# Designing a minibinder for a Bacillus ADP-ribosyltransferase

Target, a Bacillus ADP-ribosyltransferase (possibly one domain): MVHDHKHKISDKEHVIHNDSQMRAERELAKKTNGRHVVTISSDVPDLNGIPPQPRPSGPLGEQSTIYYTDPSSGKLTHIWEDNPILPGGGRWKKL

Starting binder: SILDRLSGRRVSAIISVIRRLISGRMEMRNVVKELVEIIRRNPGLTIKEVLDVVREYMLKIYGAKKEDVEYTVDYLRPAIIREIKKLNQ

Structure prediction before any mutation:
């Protein structure tokens, strides 16, 4: 498992993109027969919003395992369900 | 089905937009703008007809869940109306 955590502190930072770091981590995970896992947290979440905030970009959500982490408890509370037809490219499913 | 009743050129244009959304080549905000442009270029094509094509393609061809398709259609309808109003001002 290769894991990365992204924390968002404002509503202007609501999408986590499939950047070069994410692609490199996913390639490492593939070489080690593991999953690429990204955890996301926010001070200003709107997990049921249209589109949801925060969220992974389409390419990131499609290719990696994404969890939402509640910043106050530190617990994983949701998993991202990729669905390209939805307004945000997916939804947060409560664990 | 609505896919069989509309002209192939109109249906093909709408489907092309949705295929780009599904493949990740297009964001939803741009889907709205593309569908509005199709409506503007095709006199007599209604918002309802466009959305009926979208719904049927997503359900029957792509195979998405009915709940997800209806959620997205319900999102698109007011967004298309709002975009048309902006262009008419």
């Amino acid at each position: 498992m290769v894991h990365d955590h992204k924390h968002k502190i404002s509503d202007k930072e609501h999408v986590i993109h499939n950047d070069s770091q994410m692609r490199a981590e996913r390639e490492l995970a593939k070489k080690t027969n593991g999953r690429h896992v990204v955890t996301i947290s926010s001070d200003v979440p709107d997990l049921n919003g249209i589109p949801p905030q925060p969220r992974p970009s389409g390419p990131l959500g499609e290719q990696s395992t994404i969890y939402y982490t509640d910043p106050s408890s530190g617990k994983l509370t949701h998993i991202w369900e990729d669905n390209p037809i939805l307004p945000g490219g997916g939804r947060w499913k409560k664990l | 089905s609505i896919l069989d009743r509309l002209s192939g050129r109109r249906v093909s244009a709408i489907i092309s937009v949705i295929r780009r959304l599904i493949s990740g080549r297009m964001e939803m905000r741009n889907v709205v703008k593309e569908l509005v442009e199709i409506i503007r270029r095709n006199p007599g094509l209604t918002i309802k007809e466009v959305l009926d094509v979208v719904r049927e393609y997503m359900l029957k061809i792509y195979g998405a869940k009915k709940e997800d398709v209806e959620y997205t259609v319900d999102y698109l309808r007011p967004a298309i109306i709002r975009e048309i109003k902006k262009l008419n001002q």

All structures and outcomes here come from comparing computed predictions, not from measurements.

## Round 1

Q: Binder Tyr71 touches target Ile50, Leu86 and Pro87, while binder Lys66 has no steady contact. Is Lys66Glu/Tyr71Ile predicted to be affinity-enhancing, affinity-reducing or neutral?

A: Strongly affinity-enhancing in prediction, and it becomes the current lead. Ile71 keeps the same partners, while binder Tyr75 loses target Ile50. A compact hydrophobic side chain may fit this nonpolar patch better, but neither mutation is tested alone.

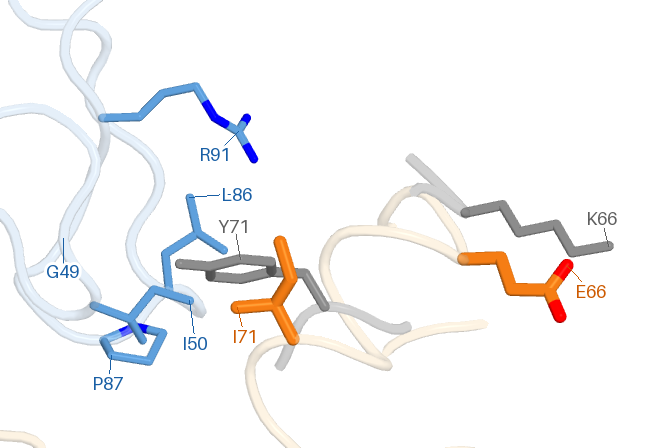
Lys66Glu/Tyr71Ile, with old side chains gray, new ones orange, and target residues including Ile50, Leu86 and Pro87 blue. These views use one predicted model apiece and draw its polar contacts as dashes; the text goes by what most predictions agree on, which may be fewer bonds.

## Round 2

Q: Binder Ile22 (helix 1) touches target Ile85, and binder Tyr75 (helix 4) touches target Pro87. Is Ile22Trp/Tyr75Met a predicted upgrade over the current lead?

A: No, a large downgrade, with no reliable binding arrangement. Tryptophan may be too bulky, or the tyrosine ring may be missed.

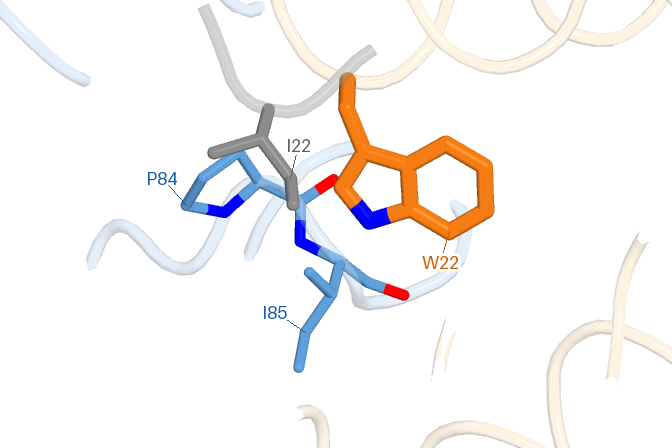
Ile22Trp beside target Pro84 and Ile85.

## Round 3

Q: Binder Thr72 (helix 4) hydrogen-bonds to the backbone of target Ile85. Does Thr72Ile make a better predicted binder?

A: No, a far worse one that cannot be confidently placed. Isoleucine lacks the hydroxyl, so the lost hydrogen bond is the likely cause.

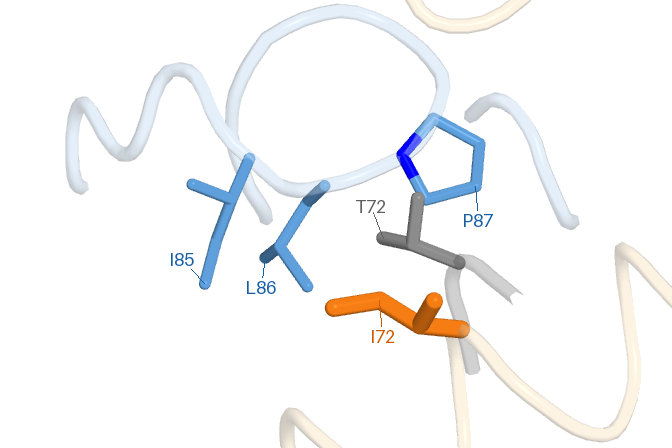
Thr72Ile beside target Ile85, Leu86 and Pro87.

## Round 4

Q: Binder Asp68 (helix 4) hydrogen-bonds to target Asn83, touches Leu86 and forms a salt bridge with Arg91. Binder Ile71 meets target Ile50, Leu86 and Pro87. Is Asp68Ile/Ile71Trp expected to enhance, reduce or preserve affinity?

A: Predicted affinity falls sharply, and placement is uncertain. Losing aspartate's polar bonds or crowding the patch with tryptophan could each explain it.

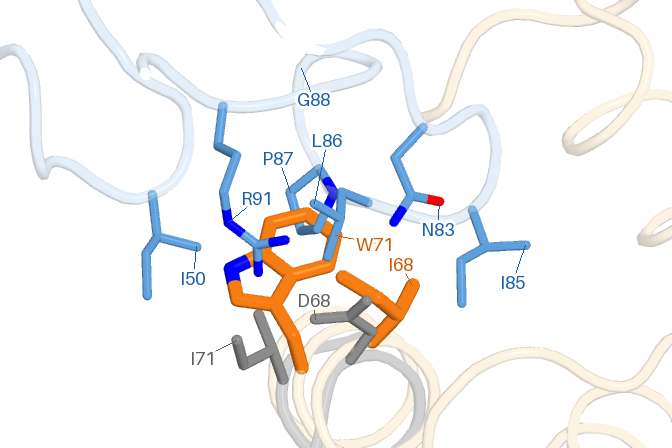
Asp68Ile/Ile71Trp overlaid on the earlier pose, near target Ile50, Asn83, Leu86 and Arg91.

## Round 5

Q: Binder Met58 (helix 3) rests against target Ile85, and binder Asp68 engages target Asn83, Leu86 and Arg91. Is Met58Phe/Asp68Gln a predicted upgrade?

A: No, a steep downgrade without a dependable pose. Glutamine can hydrogen-bond but has no charge to pair with Arg91. That may matter, as may phenylalanine's bulk.

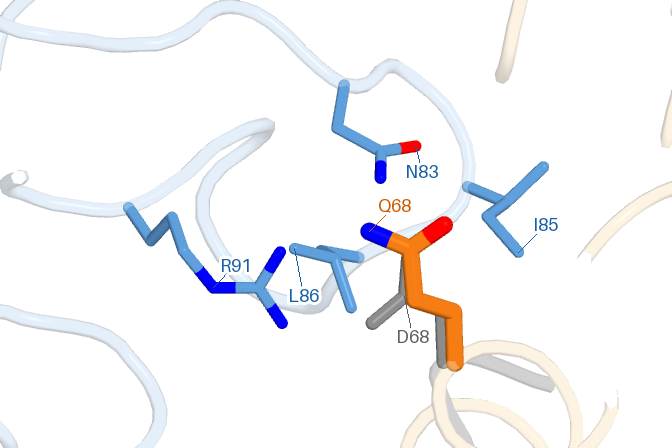
Asp68Gln overlaid on the earlier pose, near target Asn83, Leu86 and Arg91.

## Round 6

Q: Binder Tyr75 lies against target Pro87. Does Tyr75Asp improve predicted binding?

A: No, it makes it much worse, and no trustworthy complex emerges. Aromatic rings stack well on proline, and a short, charged side chain probably cannot substitute.

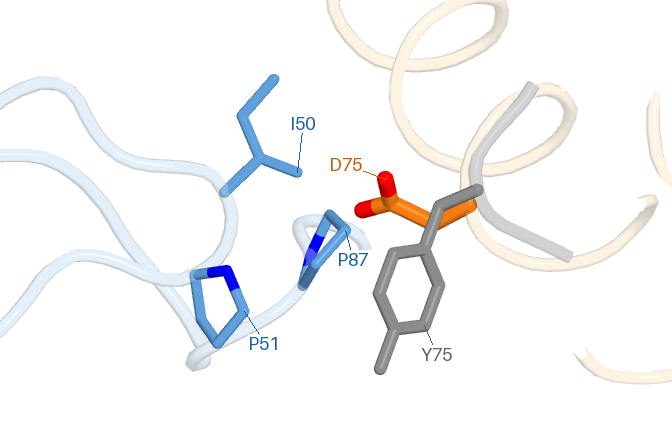
Tyr75Asp overlaid on the earlier pose, near target Ile50, Pro51 and Pro87.

## Round 7

Q: Binder Met58 touches target Ile85, and binder Ile71 touches target Ile50, Leu86 and Pro87. Is Met58Leu/Ile71Tyr modelled as affinity-enhancing, affinity-reducing or neutral?

A: Strongly affinity-reducing in prediction. Leu58 keeps Ile85, Tyr71 keeps Ile50 and Leu86 but loses Pro87, and binder Tyr75 regains target Ile50. Tyrosine may fit less well at position 71, though this round cannot separate the mutations.

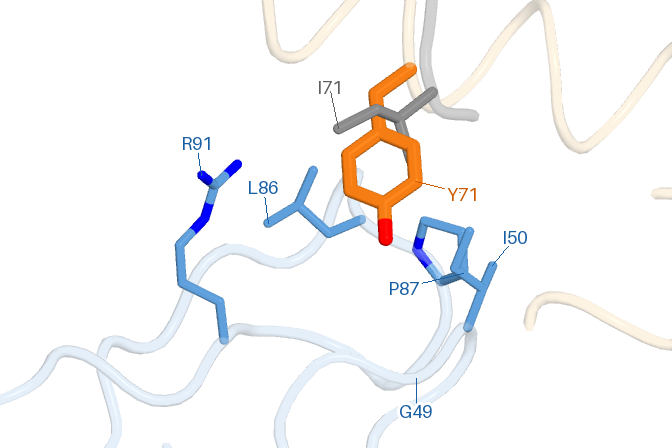
Ile71Tyr beside target Ile50, Leu86 and Pro87.

## Round 8

Q: Binder Leu3, in a loop, has no steady contact, and binder Leu21 (helix 1) only grazes target Pro84 and Ile85. Is Leu3Met/Leu21Met a predicted upgrade?

A: Yes, and it becomes the current lead. Met21 settles against Ile85, binder Ile22 gains Pro84, and binder Arg25 gains packing and a salt bridge with target Glu62. Flexible Met21 may seat this region better, although Met3 could contribute.

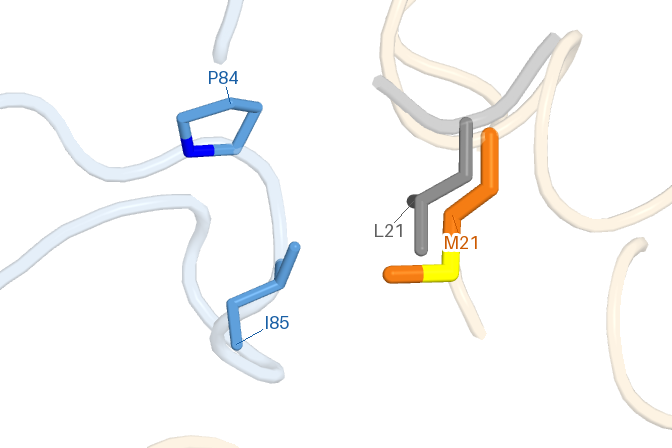
Leu21Met beside target Pro84 and Ile85.

## Round 9

Q: Binder loop residue Arg25 touches target Gly58, Pro59, Glu62 and Pro84, with salt bridges to Glu62 and Asp82. Binder Tyr75 now meets target Ile50 and Pro87. Does Arg25Leu/Tyr75Asp make a better predicted binder?

A: No, a far worse one with no settled pose. Tyr75Asp is already unfavorable alone, so the cost of removing arginine's charge is unclear here.

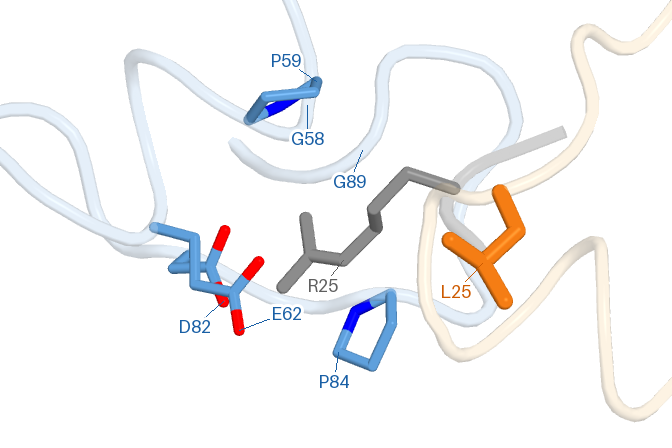
Arg25Leu overlaid on the earlier pose, near target Glu62, Asp82 and Pro84.

## Round 10

Q: Binder Met21 contacts target Ile85, and binder Ile22 contacts target Pro84 and Ile85. Is Met21Val/Ile22Met expected to enhance, reduce or preserve affinity?

A: Predicted affinity drops greatly. Val21 merely brushes Pro84, and Met22 retains only Ile85. Binder Met28 gains Ile85, but binder Arg25 loses its salt bridges. Altered helix 1 packing may displace the neighboring loop.

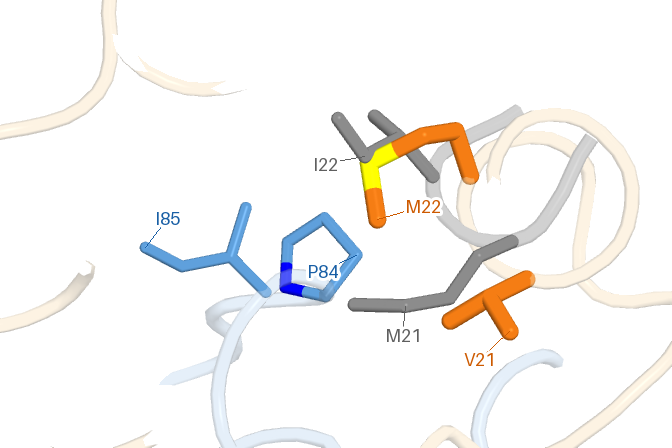
Met21Val/Ile22Met beside target Pro84 and Ile85.

## Round 11

Q: Binder Met21 touches target Ile85, while binder Arg25 pairs with target Glu62 and Asp82. Is Met21Leu/Arg25Gln a predicted upgrade?

A: No, a large downgrade. Leu21 only skims target Pro84 and Ile85, and Gln25 holds no steady contact. Binder Ile22 loses Pro84, and binder Ala64 loses Ile85. Looser packing and missing salt bridges may both contribute.

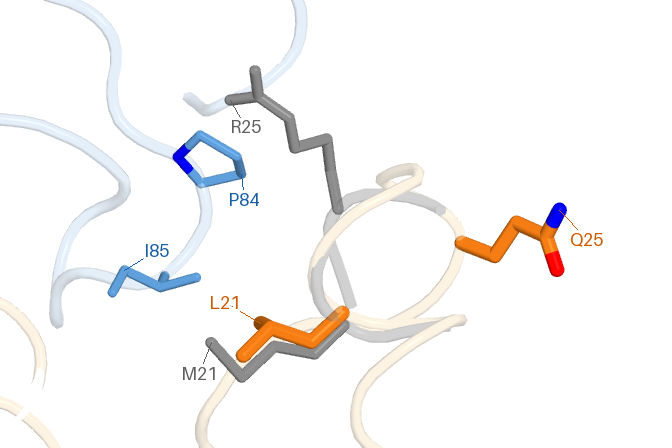
Met21Leu/Arg25Gln near target Pro84 and Ile85, with the old binder overlaid on the new pose.

## Round 12

Q: Binder Arg25 bridges target Glu62 and Asp82 and touches Gly58, Pro59 and Pro84. Does Arg25Gln alone improve predicted binding?

A: No, it makes it far worse, leaving placement uncertain. Glutamine is polar but shorter and neutral, suggesting that these acidic partners call for positive charge and reach.

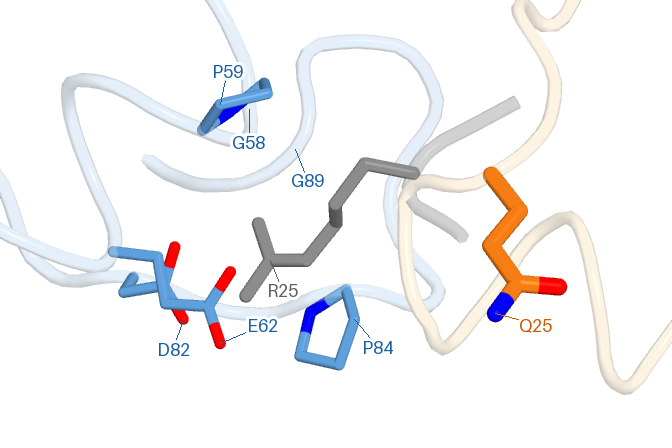
Arg25Gln overlaid on the earlier pose, near target Glu62, Asp82 and Pro84.

## Round 13

Q: Binder Asp68 engages target Asn83, Leu86 and Arg91. Is Asp68Thr predicted to be affinity-enhancing, affinity-reducing or neutral?

A: Strongly affinity-reducing in prediction, with no reliable pose. Like isoleucine and glutamine earlier, threonine removes the negative charge, which points to the Arg91 salt bridge as important.

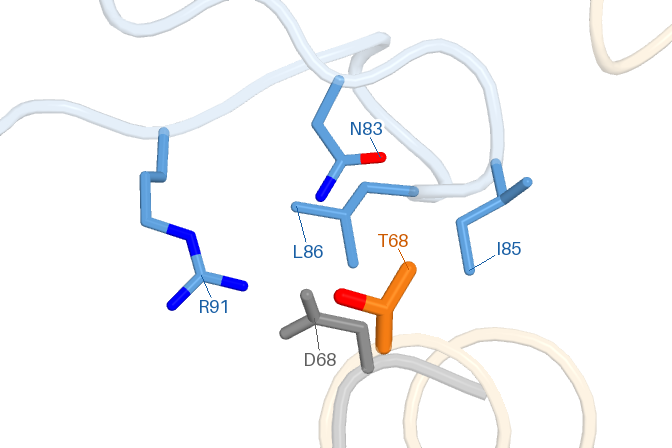
Asp68Thr overlaid on the earlier pose, near target Asn83, Leu86 and Arg91.

## Round 14

Q: Binder Ile71 sits against target Ile50, Leu86 and Pro87. Is Ile71Glu a predicted upgrade?

A: No, a major downgrade, and the complex is poorly defined. Burying a carboxylate among nonpolar residues probably strips away water with little in return.

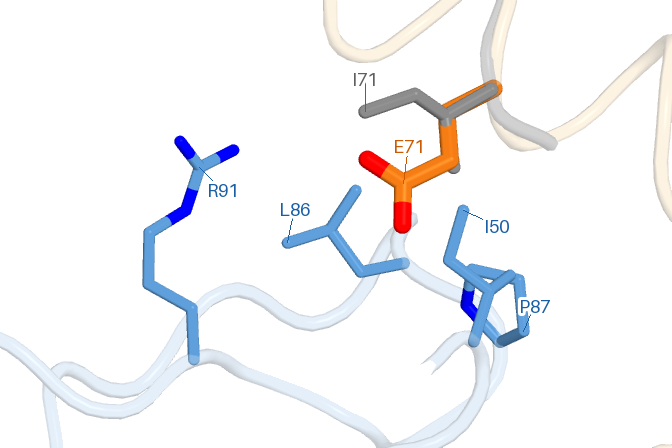
Ile71Glu overlaid on the earlier pose, near target Ile50, Leu86 and Pro87.

## Round 15

Q: Binder Met58 touches target Ile85. Does Met58Leu make a better predicted binder?

A: Yes, and it becomes the current lead. Leu58 keeps Ile85, binder Ala64 loses its packing there, and binder Arg25 gains a hydrogen bond to the backbone of target Gly89. Less flexible leucine may fit more snugly. This suggests Ile71Tyr drives the loss in round 7, although the surrounding sequence differs.

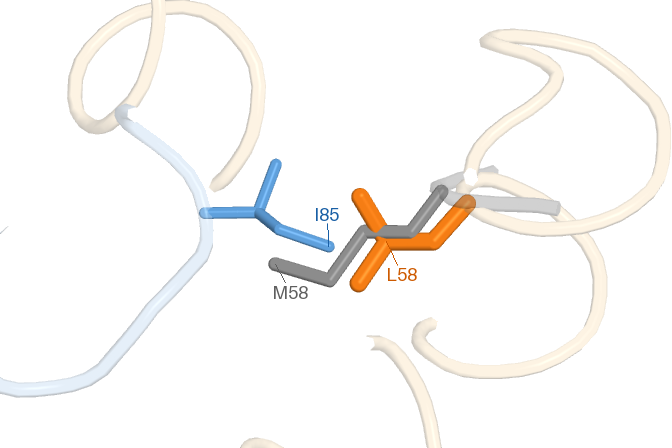
Met58Leu beside target Ile85.

## Round 16

Q: Binder Tyr75 rests on target Pro87. Is Tyr75Met expected to enhance, reduce or preserve affinity?

A: Predicted affinity falls steeply. Met75 still touches Pro87, while binder Arg25 loses its salt bridge to target Glu62. The local contacts do not explain the drop, but together with Tyr75Asp it suggests the ring matters.

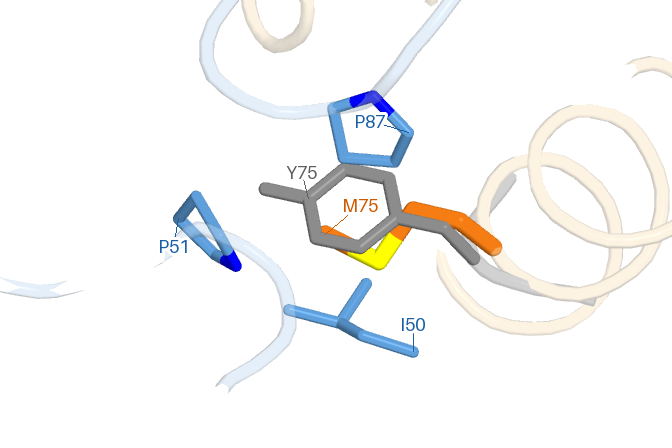
Tyr75Met beside target Ile50, Pro51 and Pro87.

## Round 17

Q: Binder Arg25 bonds with target Glu62, Asp82 and Gly89 and touches Gly58 and Pro84. Binder loop residue Ala64 grazes target Ile85. Is Arg25Met/Ala64Arg a predicted upgrade?

A: No, a large downgrade with no dependable placement. Methionine cannot form salt bridges, a likely cause, though Arg64 might also crowd Ile85.

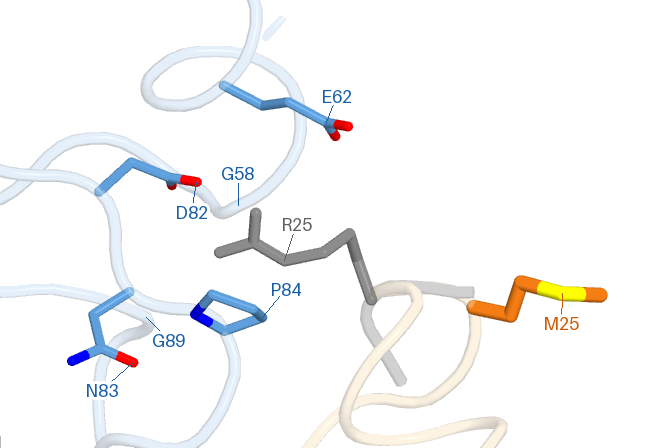
Arg25Met overlaid on the earlier pose, near target Glu62, Asp82 and Gly89.

## What the predictions favor

The best design, from round 15, carries Leu3Met/Leu21Met/Met58Leu/Lys66Glu/Tyr71Ile. It is predicted to bind far better than the start, with a confidently modelled interface.

Final binder: SIMDRLSGRRVSAIISVIRRMISGRMEMRNVVKELVEIIRRNPGLTIKEVLDVVREYLLKIYGAKEEDVEITVDYLRPAIIREIKKLNQ

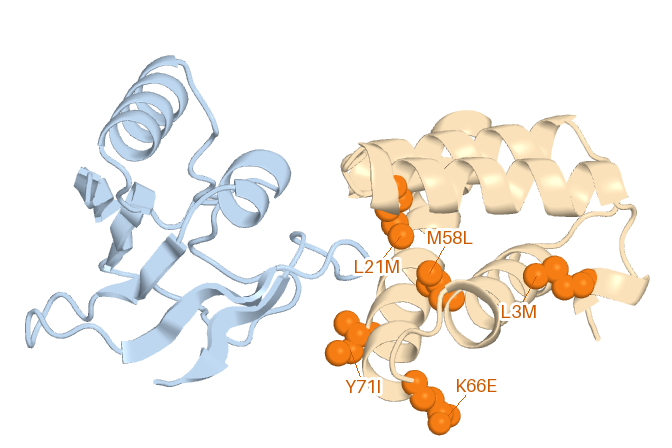
The final complex, with the target pale blue, the binder pale orange and mutated side chains as orange spheres.

The predictions favor a close hydrophobic fit around the target loop from Pro84 to Pro87. Binder Met21, Ile22, Leu58 and Tyr62 surround target Ile85, while binder Met28, Ile71 and Tyr75 cover target Pro87. Position 71 appears to suit a compact nonpolar side chain, and position 75 an aromatic ring. Binder Met28 and Tyr62 are never varied, and Met3 and Glu66 are never tested alone.

They also favor polar anchors on the binder: positive Arg25 for target Glu62 and Asp82, negative Asp68 for target Arg91 and Asn83, and the Thr72 hydroxyl for the target Ile85 backbone. They argue against removing these anchors, placing acids at binder positions 71 or 75, or treating hydrophobic side chains as interchangeable.